The target was a VCBS repeat-containing protein from an Acidobacteriota bacterium, possibly a single domain of it.

Target sequence: MSNDVTRILRKHFREKFPTVSNCTNPDENVAKPWPYLDEDIKIVKAYSSKTAWSVARVQLEEYRCDGPSDDAFVDQWFVSSPRLEVTFLDAGMWLVDAGDYDNDGRSELVFSIDRYNRGGYELFYGDFEKRVTFVFHYH

Starting binder sequence: MASLKEMLILYKAIAKIYLKQKDGFSPEEKKKYMEGIEIIAPEAKSVLKEYGEKYSSNDPNSIELKRLIKEALK

Here is the predicted structure of the unmutated complex.
Amino acid sequence: MSNDVTRILRKHFREKFPTVSNCTNPDENVAKPWPYLDEDIKIVKAYSSKTAWSVARVQLEEYRCDGPSDDAFVDQWFVSSPRLEVTFLDAGMWLVDAGDYDNDGRSELVFSIDRYNRGGYELFYGDFEKRVTFVFHYH
Amino acid sequence: MASLKEMLILYKAIAKIYLKQKDGFSPEEKKKYMEGIEIIAPEAKSVLKEYGEKYSSNDPNSIELKRLIKEALK
Repeated sequence: MSNDVTRILRKHFREKFPTVSNCTNPDENVAKPWPYLDEDIKIVKAYSSKTAWSVARVQLEEYRCDGPSDDAFVDQWFVSSPRLEVTFLDAGMWLVDAGDYDNDGRSELVFSIDRYNRGGYELFYGDFEKRVTFVFHYH
Repeated sequence: MASLKEMLILYKAIAKIYLKQKDGFSPEEKKKYMEGIEIIAPEAKSVLKEYGEKYSSNDPNSIELKRLIKEALK
């Protein structure tokens, strides 16, 4: 991934999470303010189209308190355009496919949502500016 | 909020992904995602009927959705 895209993604992540807390002392199990560095922001490119759109998962390292993790800084999904415009998509989901599902010559992105007693899917279309969501409950 | 065509596309994508991935699912995952297919199947039939009445039953997305749902339920 290019240095310019990396820098812009980290900028957008910091705009979204200007302050975060994490456990730094395992004996206390208490989250405290974390002055994270740019290197702490991990970026994984998940998809790149021939027209130079890219989709990336951006996150800080998993926080280390005992108990449920804070998903506020985990699995943050962004799309970047060929002009380096960056748009936040959503969090708490996982990319499962990309393709031209509606036969309009543009790619769509499909994510799965997996939560306790819930499943679902989220489809991004219309240059990823629009979405449609289906969520269902298990028994 | 979603239009009929958007619902067609969503249900088509869900069925296609299930069929693509089902052989790699754990037993628990297969149960979870088949429950999702079972929930959307009657909704997809309703959307297919309404879409065909308002527009065209020959739309390639409609034809594919019908095939994919039938295959996913096997």

All structures and effects on binding reported here came from computational prediction, not from laboratory measurement.

The first candidate carried the binder swap I14W, and its predicted effect was negative. In helix 1 of the starting design, I14 had packed against the target's strand residues Y121 and F134. With tryptophan there, the complex could not be modelled reliably, suggesting that the indole was too bulky to fit against these rings. The starting design remained the incumbent, the best design so far.

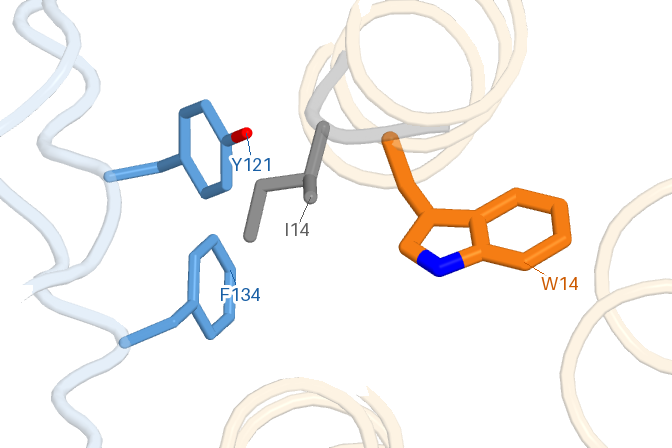
I14W beside target Y121 and F134, with the old side chain gray, the new one orange and target residues blue. Each close-up shows one of several predicted models, with close polar atoms joined by dashes; some don't hold up in repeat predictions, and the text doesn't count them.

I9M/K32I/N61Y also underperformed in silico. Binder I9 had rested on target Y101 and D102. K32, in helix 2, had formed a salt bridge with target D114 and packed against Y138, while N61, in helix 3, had hydrogen-bonded to target N103. The swaps removed a charge and an amide together, and no dependable binding mode emerged to show which mattered.

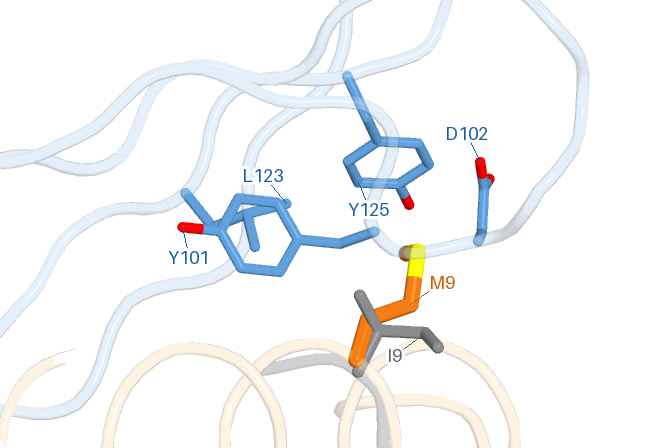
I9M with target Y101, D102, L123 and Y125.

I39A was predicted to be beneficial and became the incumbent. The helix 2 isoleucine had touched target F134 and F136, whereas alanine touched only F134. Elsewhere, binder Y11 gained packing on F134 and E35 a hydrogen bond to target H139, although hydrogen bonds to target Y125 and the Y101 backbone were lost. The smaller side chain may have let helix 2 settle more comfortably against the aromatic surface.

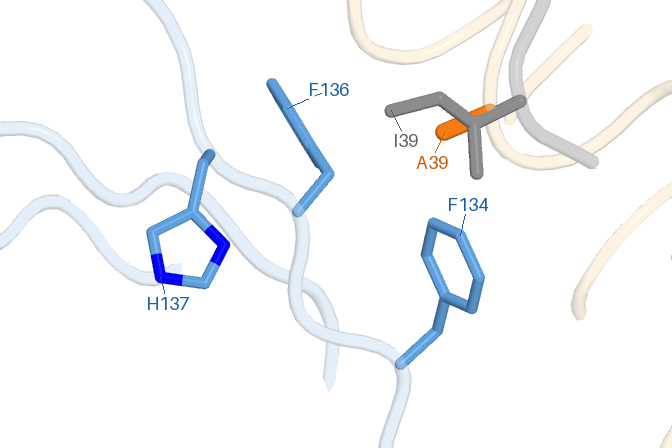
I39A with target F134, F136 and H137.

Predicted binding was sharply reduced by A2F/K32F/Y33M. Binder A2, in the N-terminal loop, had packed on target V132, K32 had paired with target D114, and Y33 had grazed target Y121 and F136. The candidate had no credible docked structure. Crowding by either new phenylalanine was plausible but could not be separated from the loss of the tyrosine.

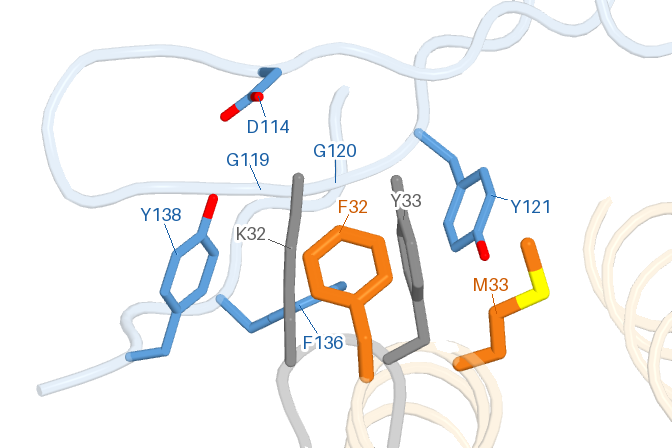
K32F/Y33M with target D114, G119, G120, Y121, F136 and Y138.

L10N/A13L/K31I was a much poorer predicted binder. In helix 1, L10 had sat on target L123 and V132, and A13 on V110, while K31 in helix 2 had only brushed target H139. Placement of the new binder was uncertain. A polar amide on this hydrophobic patch and a much larger side chain at position 13 were both possible causes.

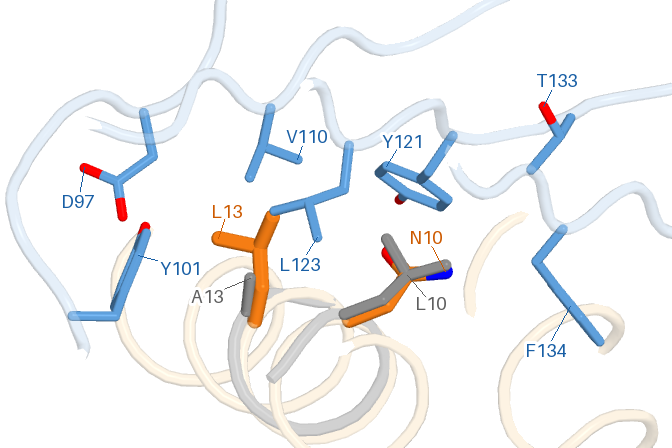
L10N/A13L, laid onto the earlier design's pose, with target D97, Y101, V110, Y121, L123, T133 and F134.

I14V/K32L/A39W had a strongly negative predicted effect and yielded no reliable complex. It shortened the side chain facing target Y121 and F134, removed the salt bridge to D114, and put tryptophan where alanine had met F134. Given the earlier benefit of shrinking position 39, the tryptophan was a reasonable suspect, though it was not tested alone.

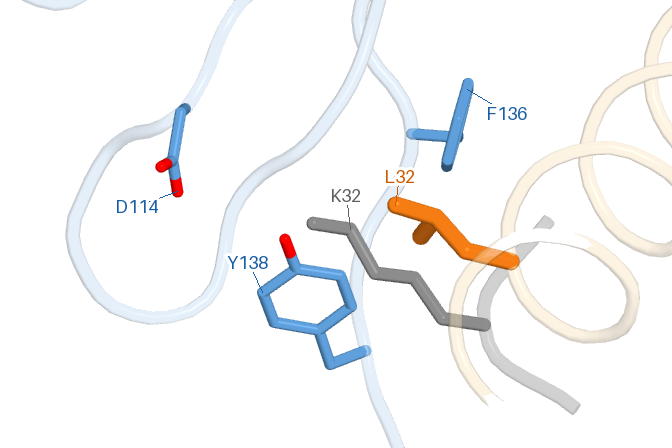
K32L with target D114, F136 and Y138.

K31H/E35D/G36V, all in helix 2, was predicted to be highly deleterious. K31 had made little contact, but E35 had packed on the target's terminal Y138 and H139 and hydrogen-bonded to both the backbone and side chain of H139. G36 had lain just against target F134 and F136. A shorter acid might have fallen short, or valine might have pushed the helix away. Without a trustworthy structure, neither explanation could be checked.

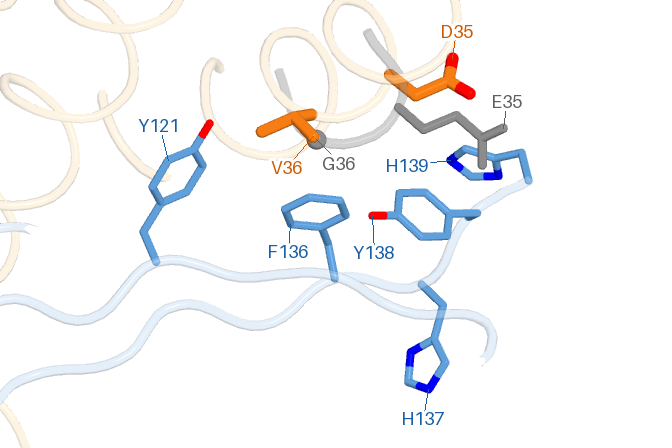
E35D/G36V with target Y121, F136, H137, Y138 and H139.

The single swap L10M underperformed badly in silico. Leucine had packed against target L123 and V132, but with methionine the model found no convincing placement for the binder. Both residues are hydrophobic, so the site apparently depended on shape, with a compact, branched side chain suiting it better than a long, flexible one.

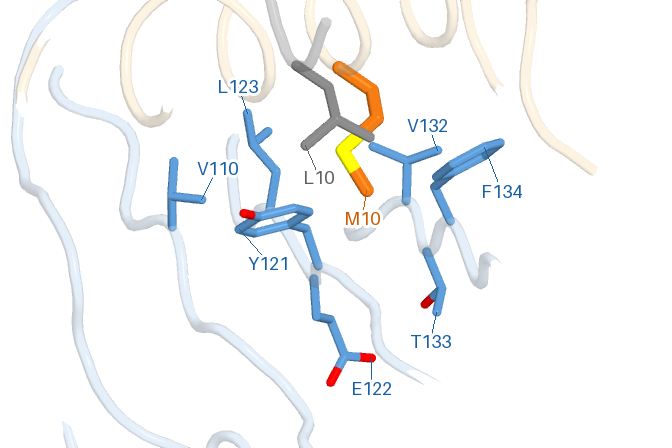
L10M with target V110, Y121, E122, L123, V132, T133 and F134.

With L10A, predicted binding was reduced. Alanine kept the contact with target V132 but lost L123, and the binder shifted. Binder I17 gained packing on target D97 and Y121, and Q21 a hydrogen bond to Y121, while the A2 contact with V132 and the K32 salt bridge disappeared. Alanine probably left the hydrophobic site underfilled.

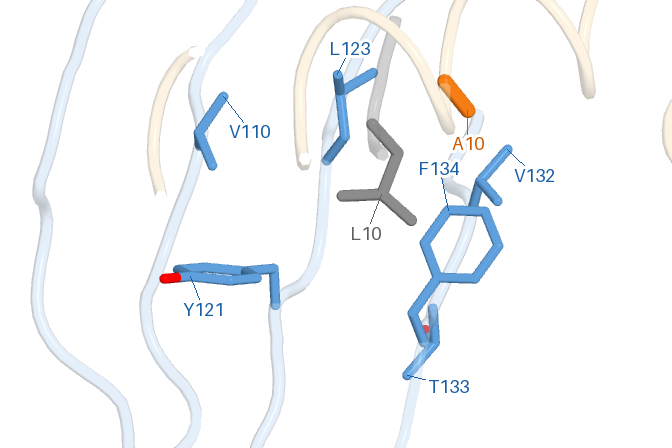
L10A with target V110, Y121, L123, V132, T133 and F134.

I14V on its own was predicted to be neutral and was not retained. Valine still packed on target Y121 but no longer reached F134. Binder K20 gained a salt bridge to target D97 and K12 a hydrogen bond to the Y101 backbone, while E35 lost its hydrogen bonds to H139. Position 14 thus appeared to tolerate trimming better than enlargement.

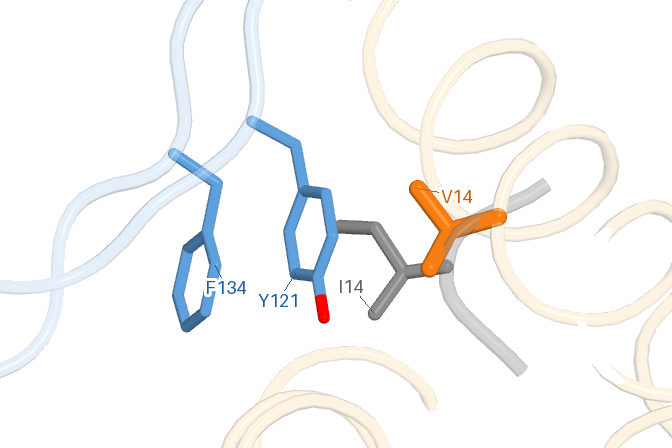
I14V with target Y121 and F134.

A13V/I14V/M34R outperformed the incumbent in silico and replaced it. V13 kept alanine's contact with target V110 and added Y101, V14 packed on Y121, and R34, like the methionine before it, made no consistent target contact. Binder E6 also gained packing on target V132, and K32 on F136. Because I14V alone had been neutral, fuller packing at position 13 was an attractive explanation, but that swap was not isolated.

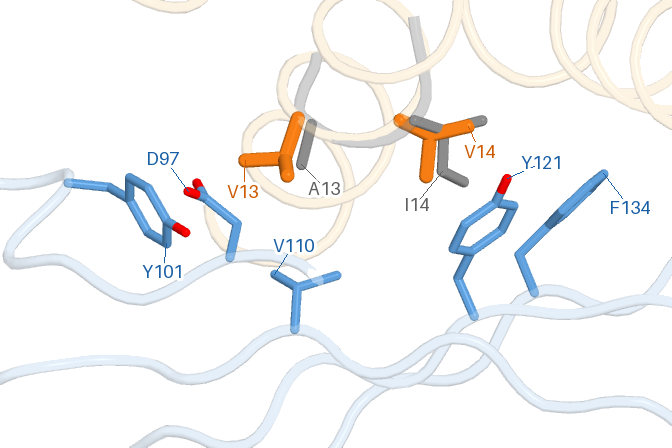
A13V/I14V with target D97, Y101, V110, Y121 and F134.

A2L made a far poorer predicted binder. Leucine added target Y125 to the V132 contact of alanine, but the binder moved. Binder E6 lost its packing on target L123 and V132, while I17 and Q21 gained contacts with Y121. Extra bulk at the N-terminus may have displaced helix 1, although the contacts did not clearly account for so large a loss.

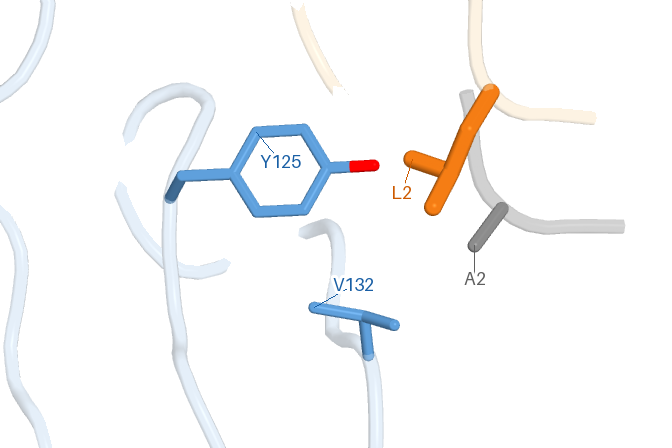
A2L with target Y125 and V132.

The predicted effect of E6G/Y33F/N61Y was severely negative, and the binding mode was unresolved. E6 had packed on target L123, Y125 and V132, despite lying near the like-charged D102. Y33 and N61 had touched the target only lightly. Glycine would have removed the E6 packing and could have loosened helix 1, but the other swaps may also have contributed.

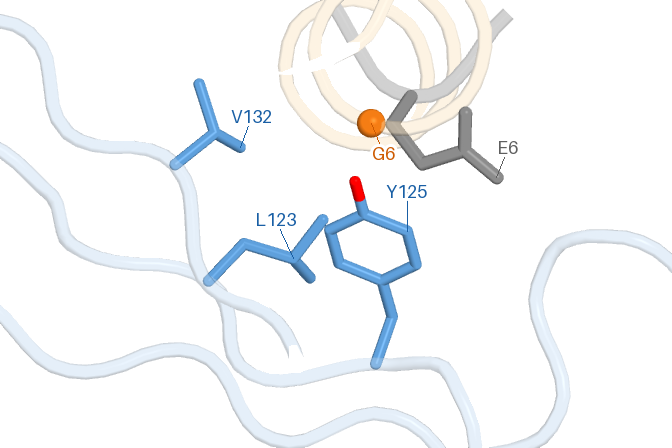
E6G with target L123, Y125 and V132.

Predicted binding was essentially unchanged by I17V, so the incumbent stood. Valine packed on target V96 as isoleucine had, and binder V13 picked up a contact with target D97. The extra carbon of isoleucine seemed dispensable at this point on helix 1.

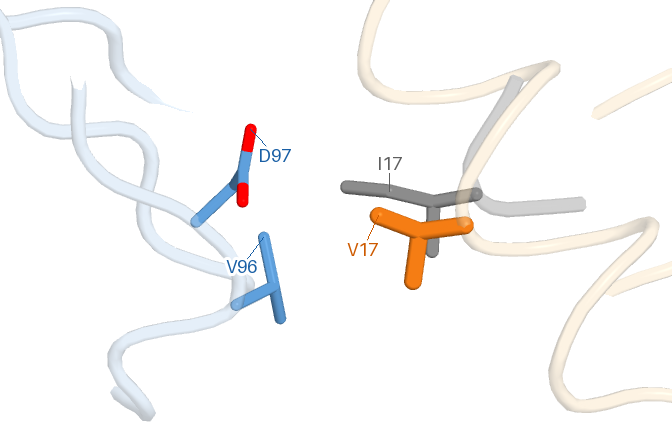
I17V with target V96 and D97.

The reversion V14I was likewise predicted to be neutral and was not kept. Either side chain packed on target Y121, and binder E6 lost its contact with V132. This agreed with the earlier indication that valine and isoleucine were interchangeable here.

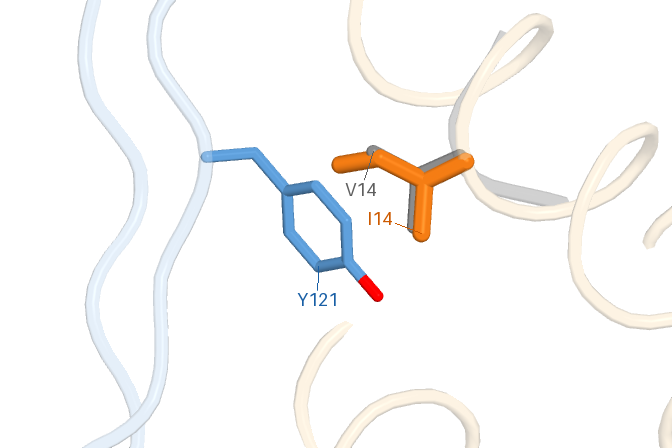
V14I with target Y121.

K5G/I9Y/Y11D underperformed by a wide margin in silico. K5 had only skimmed target D102, but I9 had packed on Y101 and Y11 on F134. The candidate introduced a helix-destabilizing glycine, a larger ring at position 9 and a charge beside a hydrophobic target residue. Any of these could have explained the lack of a well-defined complex.

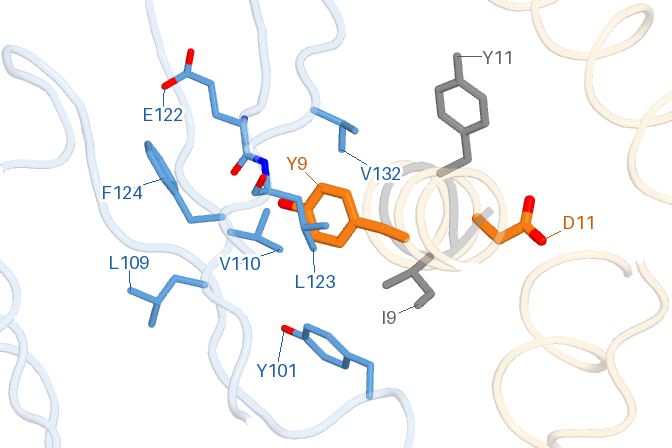
I9Y/Y11D, laid onto the earlier design's pose, with target Y101, L109, V110, E122, L123, F124 and V132.

L10V/V14I/A39I left predicted binding about the same and was not adopted. The binder shifted, with V10 packing on target V132 and F134 where leucine had met L123, V132 and T133. I14 added F134 to its Y121 contact, whereas I39 lost the F134 contact that alanine had made. Binder V13 reached target L123, and E6 formed a salt bridge with K130. In this combination a smaller branched residue was tolerated at position 10, perhaps because its neighbours shared the packing.

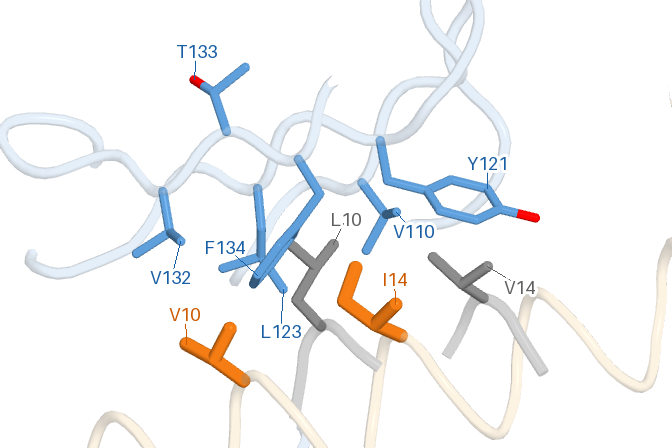
L10V/V14I with target V110, Y121, L123, V132, T133 and F134.

Predicted binding was improved by M1G/I17V/K32V, which became the incumbent. The binder shifted again. G1 grazed target Y125, where methionine had made no lasting contact, and V17 packed on V110 and Y121 in place of V96. V32 gave up the salt bridge to target D114 but kept the packing on F136 and Y138. Binder A2 and L10 gained contact with Y125, K12 hydrogen-bonded to the Y101 backbone, and E6 no longer lay close to D102. I17V alone had been neutral, so the gain presumably involved M1G, K32V or an interplay among the swaps. The salt bridge was evidently not essential in the model.

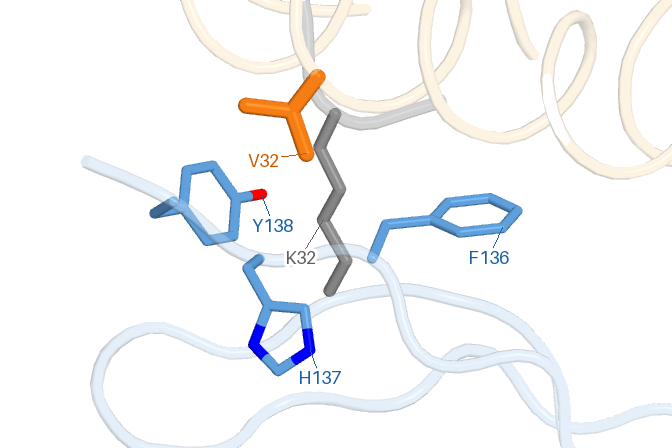
K32V, with the old binder laid onto the new pose, beside target F136, H137 and Y138.

This candidate was the best overall. It differed from the start by M1G/A13V/I14V/I17V/K32V/M34R/I39A and was a far better predicted binder, with a confidently modelled interface.

Final binder sequence: GASLKEMLILYKVVAKVYLKQKDGFSPEEKKVYREGIEAIAPEAKSVLKEYGEKYSSNDPNSIELKRLIKEALK

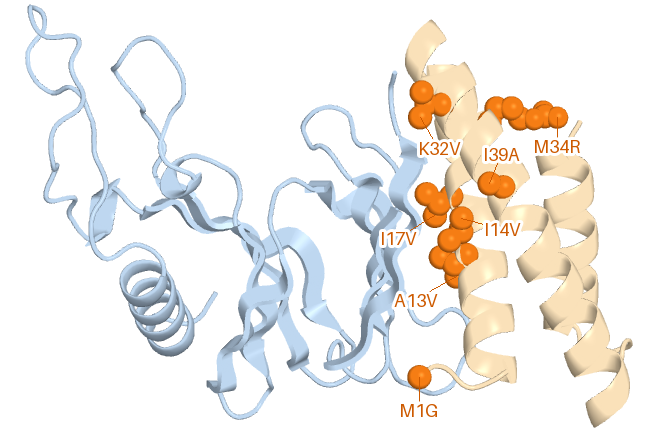
The final complex, with the target pale blue, the binder pale orange and side chains that differ from the start as orange spheres.

Overall, the predictions favored compact hydrophobic side chains along helix 1, laid against the target's strand residues V110, Y121, L123, Y125, V132 and F134. Binder position 10 was especially sensitive and did best with leucine, while valine was tolerated in combination. Positions 14 and 17 accepted valine or isoleucine, and valine at 13 was supported only alongside other swaps. Around this core, binder A2 and E6 packed on target Y125, I9 on D102, Y11 on F134 and Y18 on Y121. Hydrogen bonds ran from binder K12 to the target Y101 backbone and from Q21 to S112 and Y121.

On helix 2, the favored design used nonpolar and aromatic groups to cover the target's aromatic residues. Binder V32 lay on F136 and Y138, and I40 on F134. Binder Y33 packed against target G119, G120, Y121 and F136 and hydrogen-bonded to the G120 backbone. Alanine was preferred at position 39 when tested alone, although it was not among the final design's main contacts.

The predictions argued most directly against leucine at position 2, methionine or alanine at 10, and tryptophan at 14. Polar swaps at 10 or 11, glycine within helix 1, larger residues at 36 or 39 and replacement of Y33 warranted caution, but were assessed only in combinations. Close shape matching with modest side chains appeared to count for more in the model than added bulk or the retention of salt bridges.